The target was a WGR domain-containing protein from Streptosporangiaceae, possibly just one domain of the full protein. The site lay along a helix with both charged and nonpolar side chains, and took in a neighbouring loop and strands. The binder was an antibody Fv, numbered sequentially along each chain.

Target sequence: MVRAIGWELHYRDASANSNKVYRVIVTHRLLITNYAKYGALGQFQFQALPSLAQVRDRAVRITTEKERKGYRASRPVTEFEIALDDYSEVCDGDQGVQRHVRQRILDNLLAAAPELTHD

Starting design: VH: QVQLVQSGAEVKKPGASVKLSCKASGFTFTTYEISWVRQAPGQGLEWMGEIYPGDGGANYAQKFQGRVTITADTSTSTAYMELSSLRSEDTAVYYCARFDRLLFLDDGGQGGGLFDSWGQGTLVTVSS VL: DIQMTQSPSSLSASVGDKVTITCHASQGIYNNLAWYQQKPGKAPKPLIYAASRLLSGVPSRFSGGGSGADYTLTISSLQPEDFATYYCQQSSSRPLTFGQGTKVEIK

Co-folded model of the target and the binder:
């Protein structure tokens, strides 16, 4: 298993019929982003970077950009695990990753994220 | 090791502008948001806005929109806050603070971030 | 904008007392909450992040709790050095906002 950290931002504008989520996942030298309509698998980007420091910088930059556009945090920052075989598929930043690998990575994040009662 | 060193106290007349500086050291300046937070005498903390020096993007509280400008100079690792059209109600201690999102794999747990390092504060007095 | 309301605004307590400060957000903030201690003439000092996680070096008598829109800071056995003003702060959305503060006085 490979340790990862993920978080989720939510944008909702009923007047524009917009209800979408943006997820950021950080592990060692890999940045994963996921953009989706609420409840959908959406689209993934996988980016391998030379260092954890560079992954962190890109993750903060992306998060800050989304927050300026009105996205708000919808789950806490969550530690979770990616299966080693799944990580081996994605660790070089190849965008041709199989759908079921993408689905498992997302499922692991959402299963590890505590269900918080919203008001 | 992490330090934020602010410029000295200012005395201003109503209607003037003030520009404060916040020199950062001990961390990678371009990877943390820097906020400006003020505190009027006997009052609470008030977030004014922030900058992400990595892309120069800024975000302001609505109360200060149009009067405040926050900038950063990455070559000197210095953040700035300029407040215009000063009033006596702007008399306060102004802090710069680093916002840390706690995005480390080896830390074991994170959540939402916090202001983990603060400058010493700069008193701005606005009086006629 | 998310408004943060603390209560009480001030309190007096004796050394050894249990003190509880509450923080109410105008909407859910998903545990994106920090607590700070500020002593007179000093910058605020962080205590707690993610609603309940203590920073390294913070005494274990401090604890945080709550979820959704309602959060607490508890000092289990008040010490003389805990005389200070305490602030909550949300990071769920921009703008970042603070509670108005709670002044704790030691009798």
């Amino acid at each position: 298993m490979v340790r990862a950290i993920g978080w989720e931002l939510h944008y909702r504008d009923a007047s524009a019929n917009s209800n979408k989520v943006y997820r950021v996942i950080v592990t060692h030298r890999l940045l994963i982003t996921n953009y989706a309509k609420y409840g959908a698998l959406g689209q993934f980007q996988f980016q391998a970077l030379p260092s954890l420091a560079q992954v962190r910088d890109r993750a903060v930059r992306i998060t800050t950009e989304k927050e300026r556009k009105g996205y708000r945090a919808s789950r806490p920052v969550t530690e979770f695990e990616i299966a080693l075989d799944d990580y081996s598929e994605v660790c070089d930043g190849d965008q041709g990753v199989q759908r079921h690998v993408r689905q498992r990575i997302l499922d692991n994040l959402l299963a590890a994220a505590p269900e918080l009662t919203h008001d | 090791q992490v330090q934020l060193v602010q410029s000295g106290a200012e005395v201003k007349k109503p209607g003037a502008s003030v520009k404060l500086s916040c020199k950062a050291s001990g961390f990678t300046f371009t990877t943390y948001e820097i906020s400006w937070v003020r505190q009027a005498p006997g009052q609470g903390l008030e977030w004014m806005g922030e900058i992400y020096p990595g892309d120069g993007g800024a975000n302001y509280a609505q109360k200060f929109q149009g009067r405040v400008t926050i900038t950063a100079d990455t070559s000197t690792s210095t953040a700035y806050m300029e407040l215009s059209s000063l009033r006596s109600e702007d008399t306060a201690v102004y802090y710069c603070a680093r916002f840390d999102r706690l995005l480390f794999l080896d830390d074991g747990g994170q959540g939402g971030g916090l202001f983990d390092s603060w400058g010493q504060g700069t008193l701005v007095t606005v009086s006629s | 904008d998310i408004q943060m309301t603390q209560s009480p605004s001030s309190l007096s307590a004796s050394v050894g007392d249990k003190v509880t400060i509450t923080c109410h957000a105008s909407q859910g903030i998903y545990n994106n909450l920090a607590w700070y201690q500020q002593k007179p003439g000093k910058a605020p000092k962080p205590l707690i992040y993610a609603a309940s996680r203590l920073l390294s070096g913070v005494p274990s008598r401090f604890s945080g709790g709550g979820s959704g829109a309602d959060y607490t800071l508890t000092i289990s056995s008040l010490q003389p050095e805990d005389f200070a003003t305490y602030y909550c702060q949300q990071s769920s959305s921009r703008p970042l906002t603070f509670g108005q503060g709670t002044k704790v006085e030691i009798k």

All structures and outcomes here were computed from modelled interfaces, so every gain or loss in binding is a prediction, not a measurement.

Trial 1 combined heavy-chain T30->M with light-chain R94->N. T30 only grazed target D57, while R94 lay against target E67 and formed a salt bridge with it. The result was a predicted loss. The variant could not be placed reliably. Removing the charge opposite E67 was the likelier cause, though the two mutations were not separated.

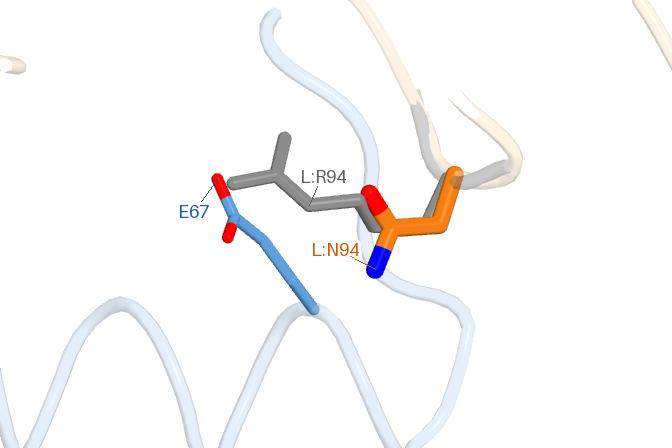
Light-chain R94->N near target E67, overlaid on the earlier pose, with the old side chain gray, the new one orange and target residues blue. Each close-up shows one of several predicted models, with close polar atoms joined by dashes; some don't hold up in repeat predictions, and the text doesn't count them.

Trial 2 made heavy-chain R101->S, in CDR-H3, where the arginine rested on target V60 and paired with E67. This gave a predicted loss, with no dependable pose. Serine has neither the reach nor the charge of arginine, so it probably gave up both interactions.

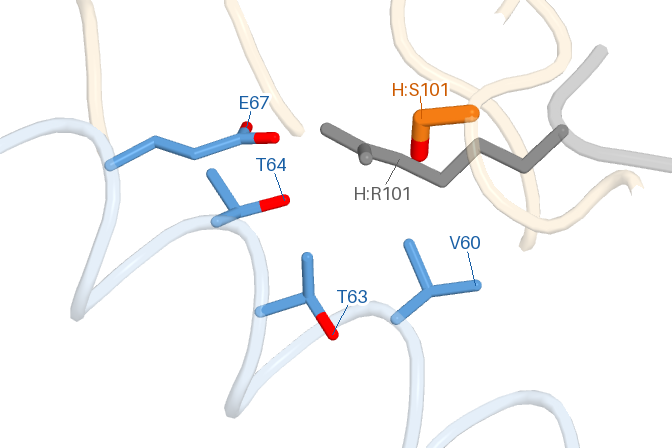
Heavy-chain R101->S overlaid on the earlier pose, with target V60, T63, T64 and E67.

In trial 3, light-chain S92->W replaced a CDR-L3 serine whose backbone hydrogen-bonded to the backbone of target A73. A predicted loss followed, and the binding position became uncertain. A backbone bond needs a close approach, which a bulky indole may have obstructed.

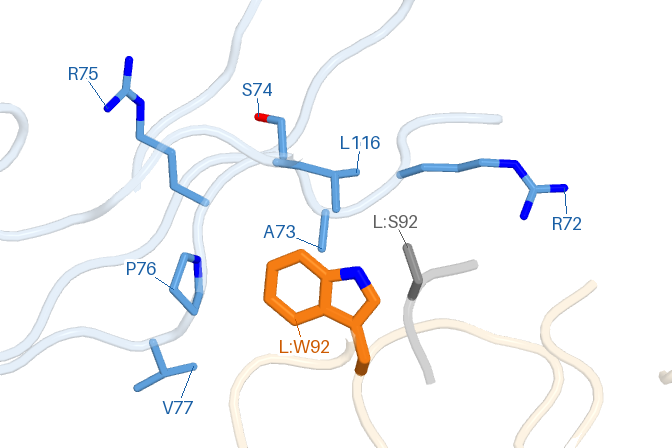
Light-chain S92->W beside the target loop from R72 to V77.

Trial 4 tested heavy-chain G108->N at a CDR-H3 glycine that just brushed target R3. It came out as a predicted loss. No trustworthy pose emerged, and so slight an original contact did not explain the result.

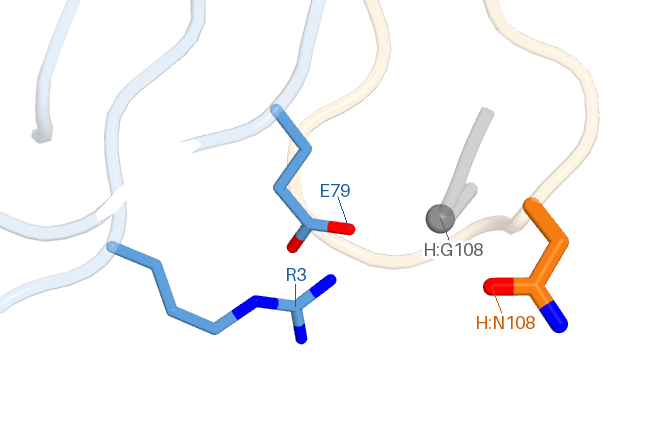
Heavy-chain G108->N with target R3 and E79.

Trial 5 paired heavy-chain F104->Y with light-chain S92->E. F104 had marginal contact with target I5, and S92 held the backbone bond to A73. The pair brought a predicted loss and no settled pose. Either the added hydroxyl or a larger residue crowding the target loop could have been responsible.

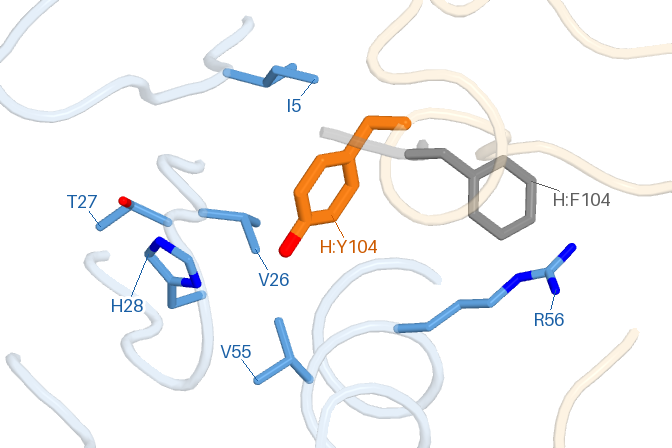
Heavy-chain F104->Y with target I5, V26, T27, H28, V55 and R56.

Trial 6 brought together heavy-chain G108->F and light-chain G28->S. G108 sat at the edge of target R3, and the backbone of G28 hydrogen-bonded to target R72. The outcome was a predicted gain, and this became the working design. Neither new residue held a consistent target contact, and heavy-chain Y52 lost its hydrogen bond to D57, so the contacts left the gain unexplained.

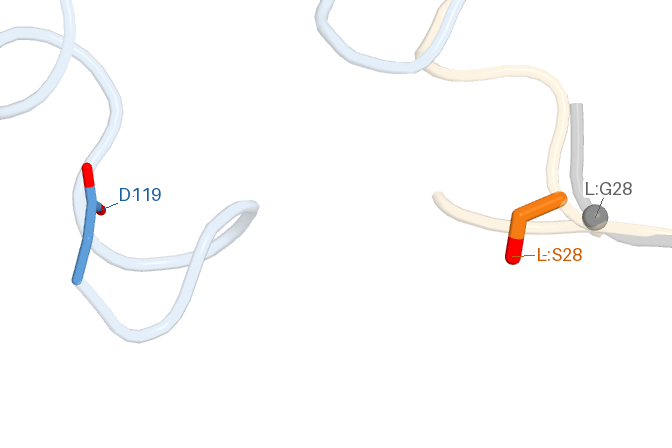
Light-chain G28->S with target D119.

Trial 7 changed CDR-H2 with heavy-chain G54->P and D55->F. In the working design, the backbone of G54 hydrogen-bonded to target R61, and D55 formed a salt bridge with R68. The predicted loss was large, and no reliable pose was found. Proline restricts the backbone and phenylalanine cannot pair with a charge, so either could have undone this loop's hold.

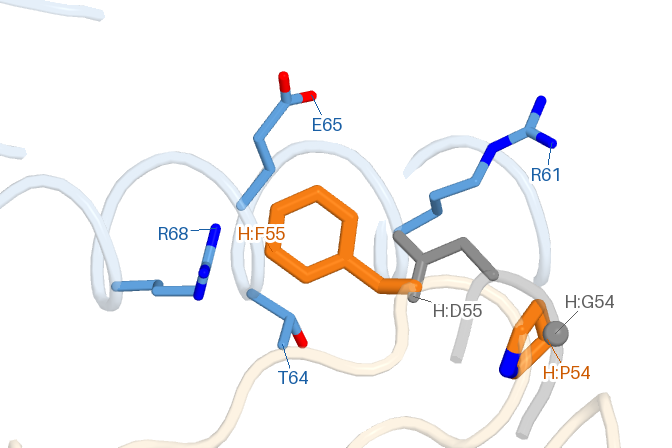
Heavy-chain G54->P and D55->F with target R61, T64, E65 and R68.

Trial 8 stayed in that loop with heavy-chain G57->Y, at a glycine in light contact with target R68. This produced a large predicted loss and left the placement unresolved. Tyrosine may have crowded R68, or the turn may have needed a backbone shape that glycine adopts most easily.

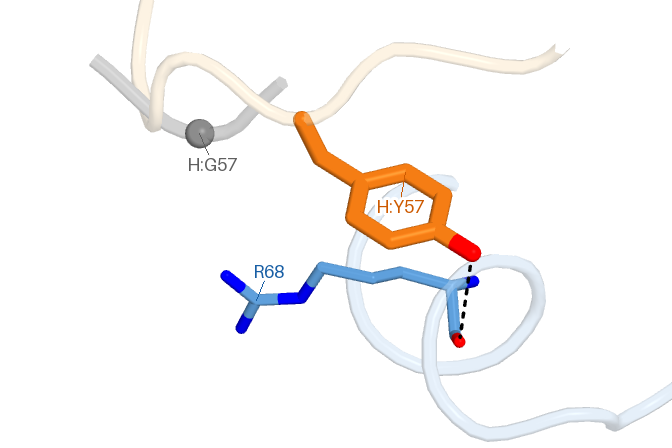
Heavy-chain G57->Y next to target R68.

For trial 9, heavy-chain G111->Q put a side chain on a CDR-H3 glycine that skimmed target V77. A large predicted loss resulted, without a credible pose. With so little direct contact at stake, restricted space or altered loop shape seemed the likelier explanation.

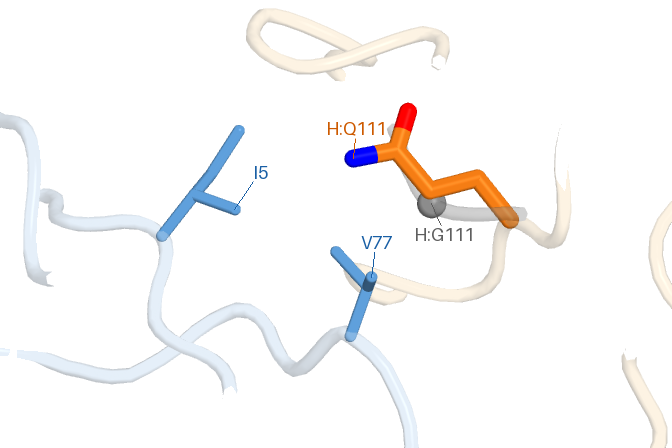
Heavy-chain G111->Q with target I5 and V77.

Trial 10 combined heavy-chain T31->E and R101->T. T31 made a backbone hydrogen bond to target R56 and leaned on D57, while R101 lay on V60 and T63 and bridged to E67. Together they gave a predicted loss. The antibody took a different pose, with E31 against target V2 and R3, near the like charge of E81, and T101 against L52. Both made backbone hydrogen bonds to R3. Losing the E67 bridge and putting an acid beside D57 could each have disfavored the earlier pose.

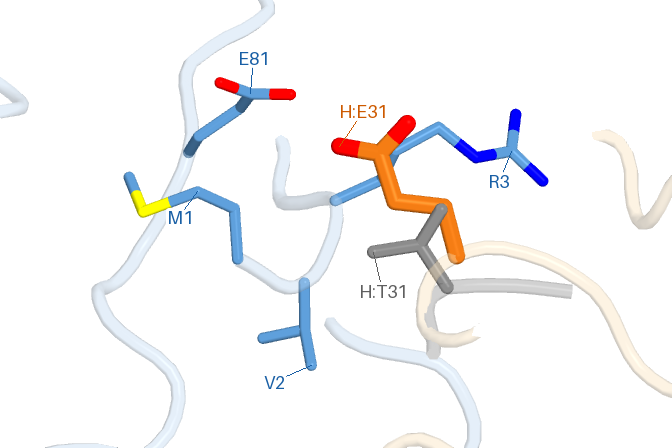
Heavy-chain T31->E with target M1, V2, R3 and E81, the old binder overlaid on the new pose.

Trial 11 made heavy-chain D55->N and F104->Y. D55 paired with target R68, and F104 by now rested against L52 and R56. The prediction was a large loss, with no firm pose. Asparagine keeps roughly the shape of aspartate without its charge, which pointed to the salt bridge, but the tyrosine could have contributed too.

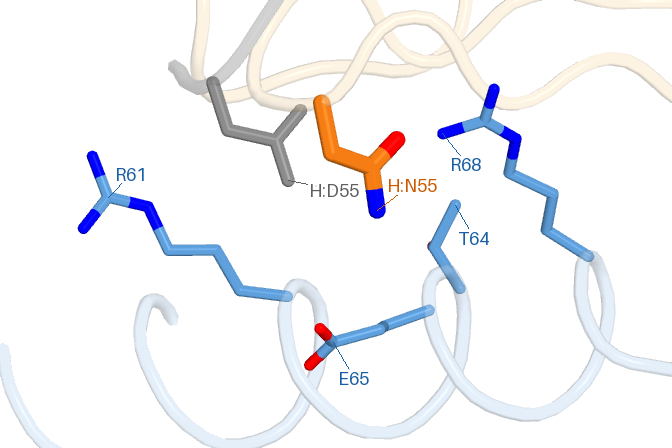
Heavy-chain D55->N with target R61, T64, E65 and R68.

Trial 12 tested heavy-chain G109->L, at a CDR-H3 glycine with no consistent target contact. It delivered a large predicted gain and became the working design. The leucine settled against target L52 and R56. Heavy-chain L102 gained contacts with W7 and R56, and R101 with T64. Meanwhile heavy-chain L103 left W7, light-chain Q27 lost its hydrogen bond to R72, and light-chain R94 stopped packing against E67. Leucine probably covered nonpolar surface on L52 and the stem of R56, helping CDR-H3 seat on the helix.

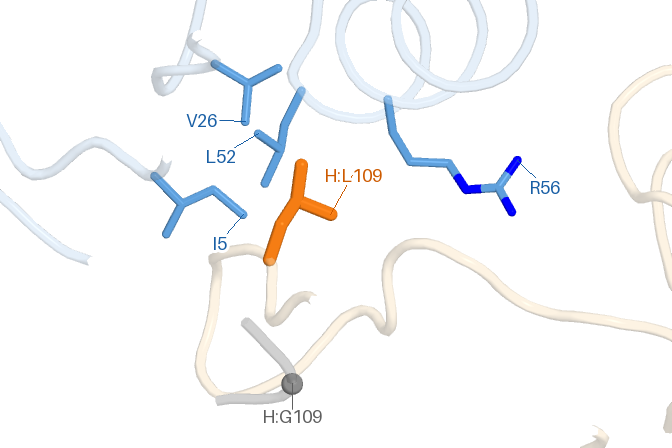
Heavy-chain G109->L with target I5, V26, L52 and R56, the old binder overlaid on the new pose.

Trial 13 introduced heavy-chain E33->F and F104->W. E33 hydrogen-bonded to target T64, and F104 nestled against L52, A53 and R56. This was a large predicted loss, and the complex could not be modelled with confidence. Phenylalanine cannot keep the T64 bond, and tryptophan may have been too big for its spot, but their shares were unknown.

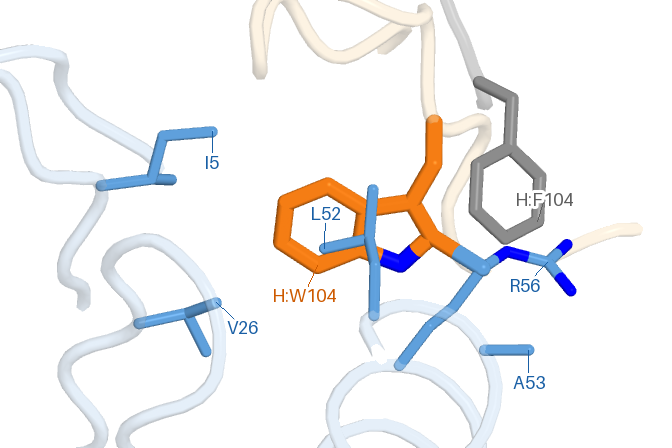
Heavy-chain F104->W with target I5, V26, L52, A53 and R56.

Trial 14 paired heavy-chain R101->P with light-chain N31->D. R101 lay across target V60 and T64 and bridged to E67, while N31 only grazed P76. A large predicted loss came with no dependable pose. Proline was the stronger suspect, since it removed the bridge and may have distorted CDR-H3.

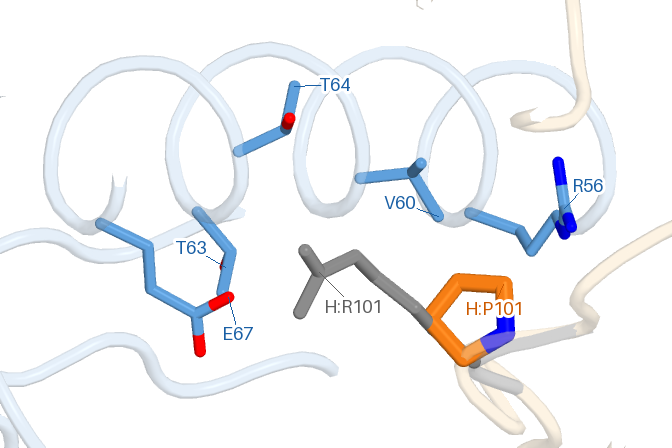
Heavy-chain R101->P overlaid on the earlier pose, with target R56, V60, T63, T64 and E67.

Trial 15 combined heavy-chain T31->S and light-chain N32->Y. T31 had its backbone bond to target R56 and leaned on D57, while N32 only just reached A73 and V77. The pair earned a predicted gain and was carried into the working design. S31 kept the R56 bond and added a hydrogen bond to D57, and Y32 lay against A73 and V77. A better-placed hydroxyl and a ring covering small nonpolar residues could both have helped, but neither was tested alone.

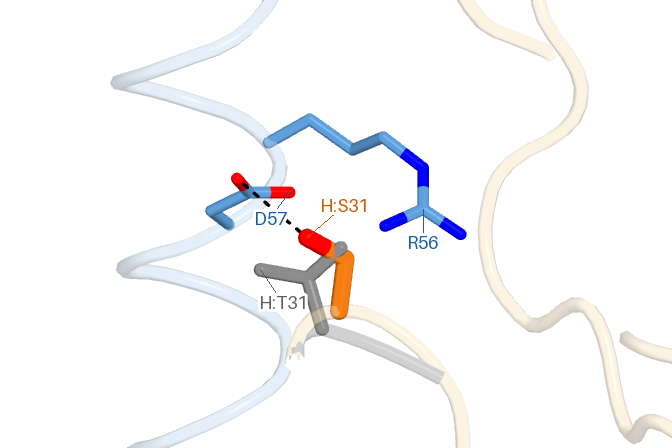
Heavy-chain T31->S with target R56 and D57.

Trial 16 made heavy-chain F108->V and light-chain Y30->L. At this stage F108 spread over target R3, A4, T27, H28 and L52, and Y30 lay along the loop from A73 to P76. The result was a predicted loss. L30 kept the same partners, but V108 reached only R3, and heavy-chain F104 lost A53 and R56. Heavy-chain L109 gained a backbone hydrogen bond to R3, and light-chain Y32 gained contacts with the R75 backbone and P76. The reduced coverage at 108 seemed the likelier cause, though Y30->L may have contributed.

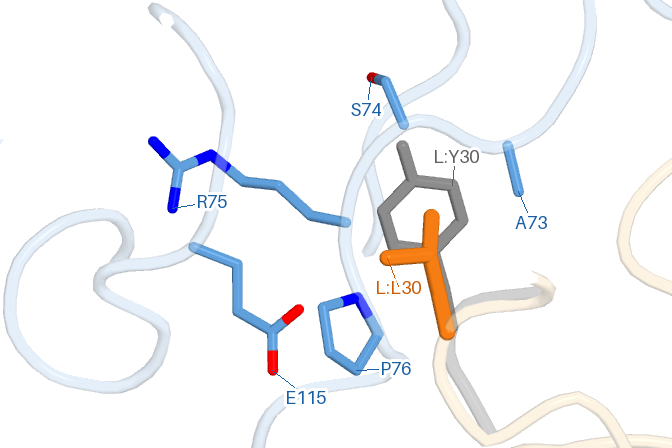
Light-chain Y30->L with target A73, S74, R75, P76 and E115.

Trial 17 tested heavy-chain R101->N with light-chain Y32->I. R101 had its V60 contact and E67 salt bridge, and Y32 covered target A73 and V77. The predicted loss was large. The antibody shifted to another pose, with N101 against L52 and I32 just brushing R56. Giving up holds on both the helix and the loop probably left too little to keep it in place.

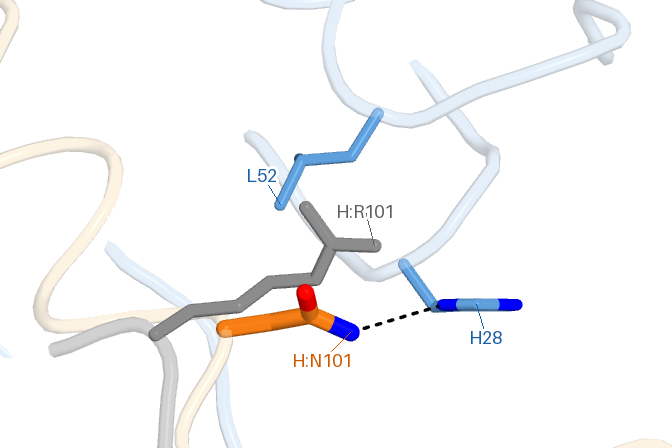
Heavy-chain R101->N with target H28 and L52, the old binder overlaid on the new pose.

The best design overall came from trial 15 and carried heavy-chain T31->S, G108->F and G109->L, plus light-chain G28->S and N32->Y. It was a large predicted gain over the start, with a confidently modelled interface.

Final design: VH: QVQLVQSGAEVKKPGASVKLSCKASGFTFTSYEISWVRQAPGQGLEWMGEIYPGDGGANYAQKFQGRVTITADTSTSTAYMELSSLRSEDTAVYYCARFDRLLFLDDFLQGGGLFDSWGQGTLVTVSS VL: DIQMTQSPSSLSASVGDKVTITCHASQSIYNYLAWYQQKPGKAPKPLIYAASRLLSGVPSRFSGGGSGADYTLTISSLQPEDFATYYCQQSSSRPLTFGQGTKVEIK

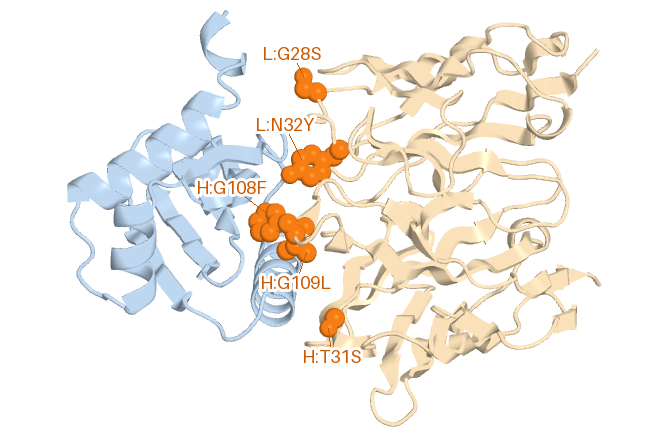
The whole final complex, with the target pale blue, the binder pale orange and side chains that differ from the start as orange spheres.

For this target, the predictions favored matched charges along the helix: heavy-chain R101 and light-chain R94 facing E67, heavy-chain D55 facing R68, and heavy-chain D100 facing R56, although D100 was never varied. They also favored nonpolar CDR-H3 side chains around target L52 and R56. The evidence was clearest for leucine at heavy-chain 109, with phenylalanines at 104 and 108 supported less directly. Aromatic light-chain residues at 30 and 32 appeared to suit the target loop from A73 to V77, as did a small serine at light-chain 92. On the helix, heavy-chain S31 and E33 supplied hydrogen bonds to D57 and T64.

The predictions argued against replacing heavy-chain R101, removing the charges facing E67 or R68, enlarging light-chain S92 or heavy-chain F104, and adding bulk at heavy-chain G57 or G111. Several of those warnings rested on paired mutations. Glycines had to be judged one at a time, since added bulk was favored where it could reach nonpolar surface and disfavored where the loop seemed to need room or flexibility.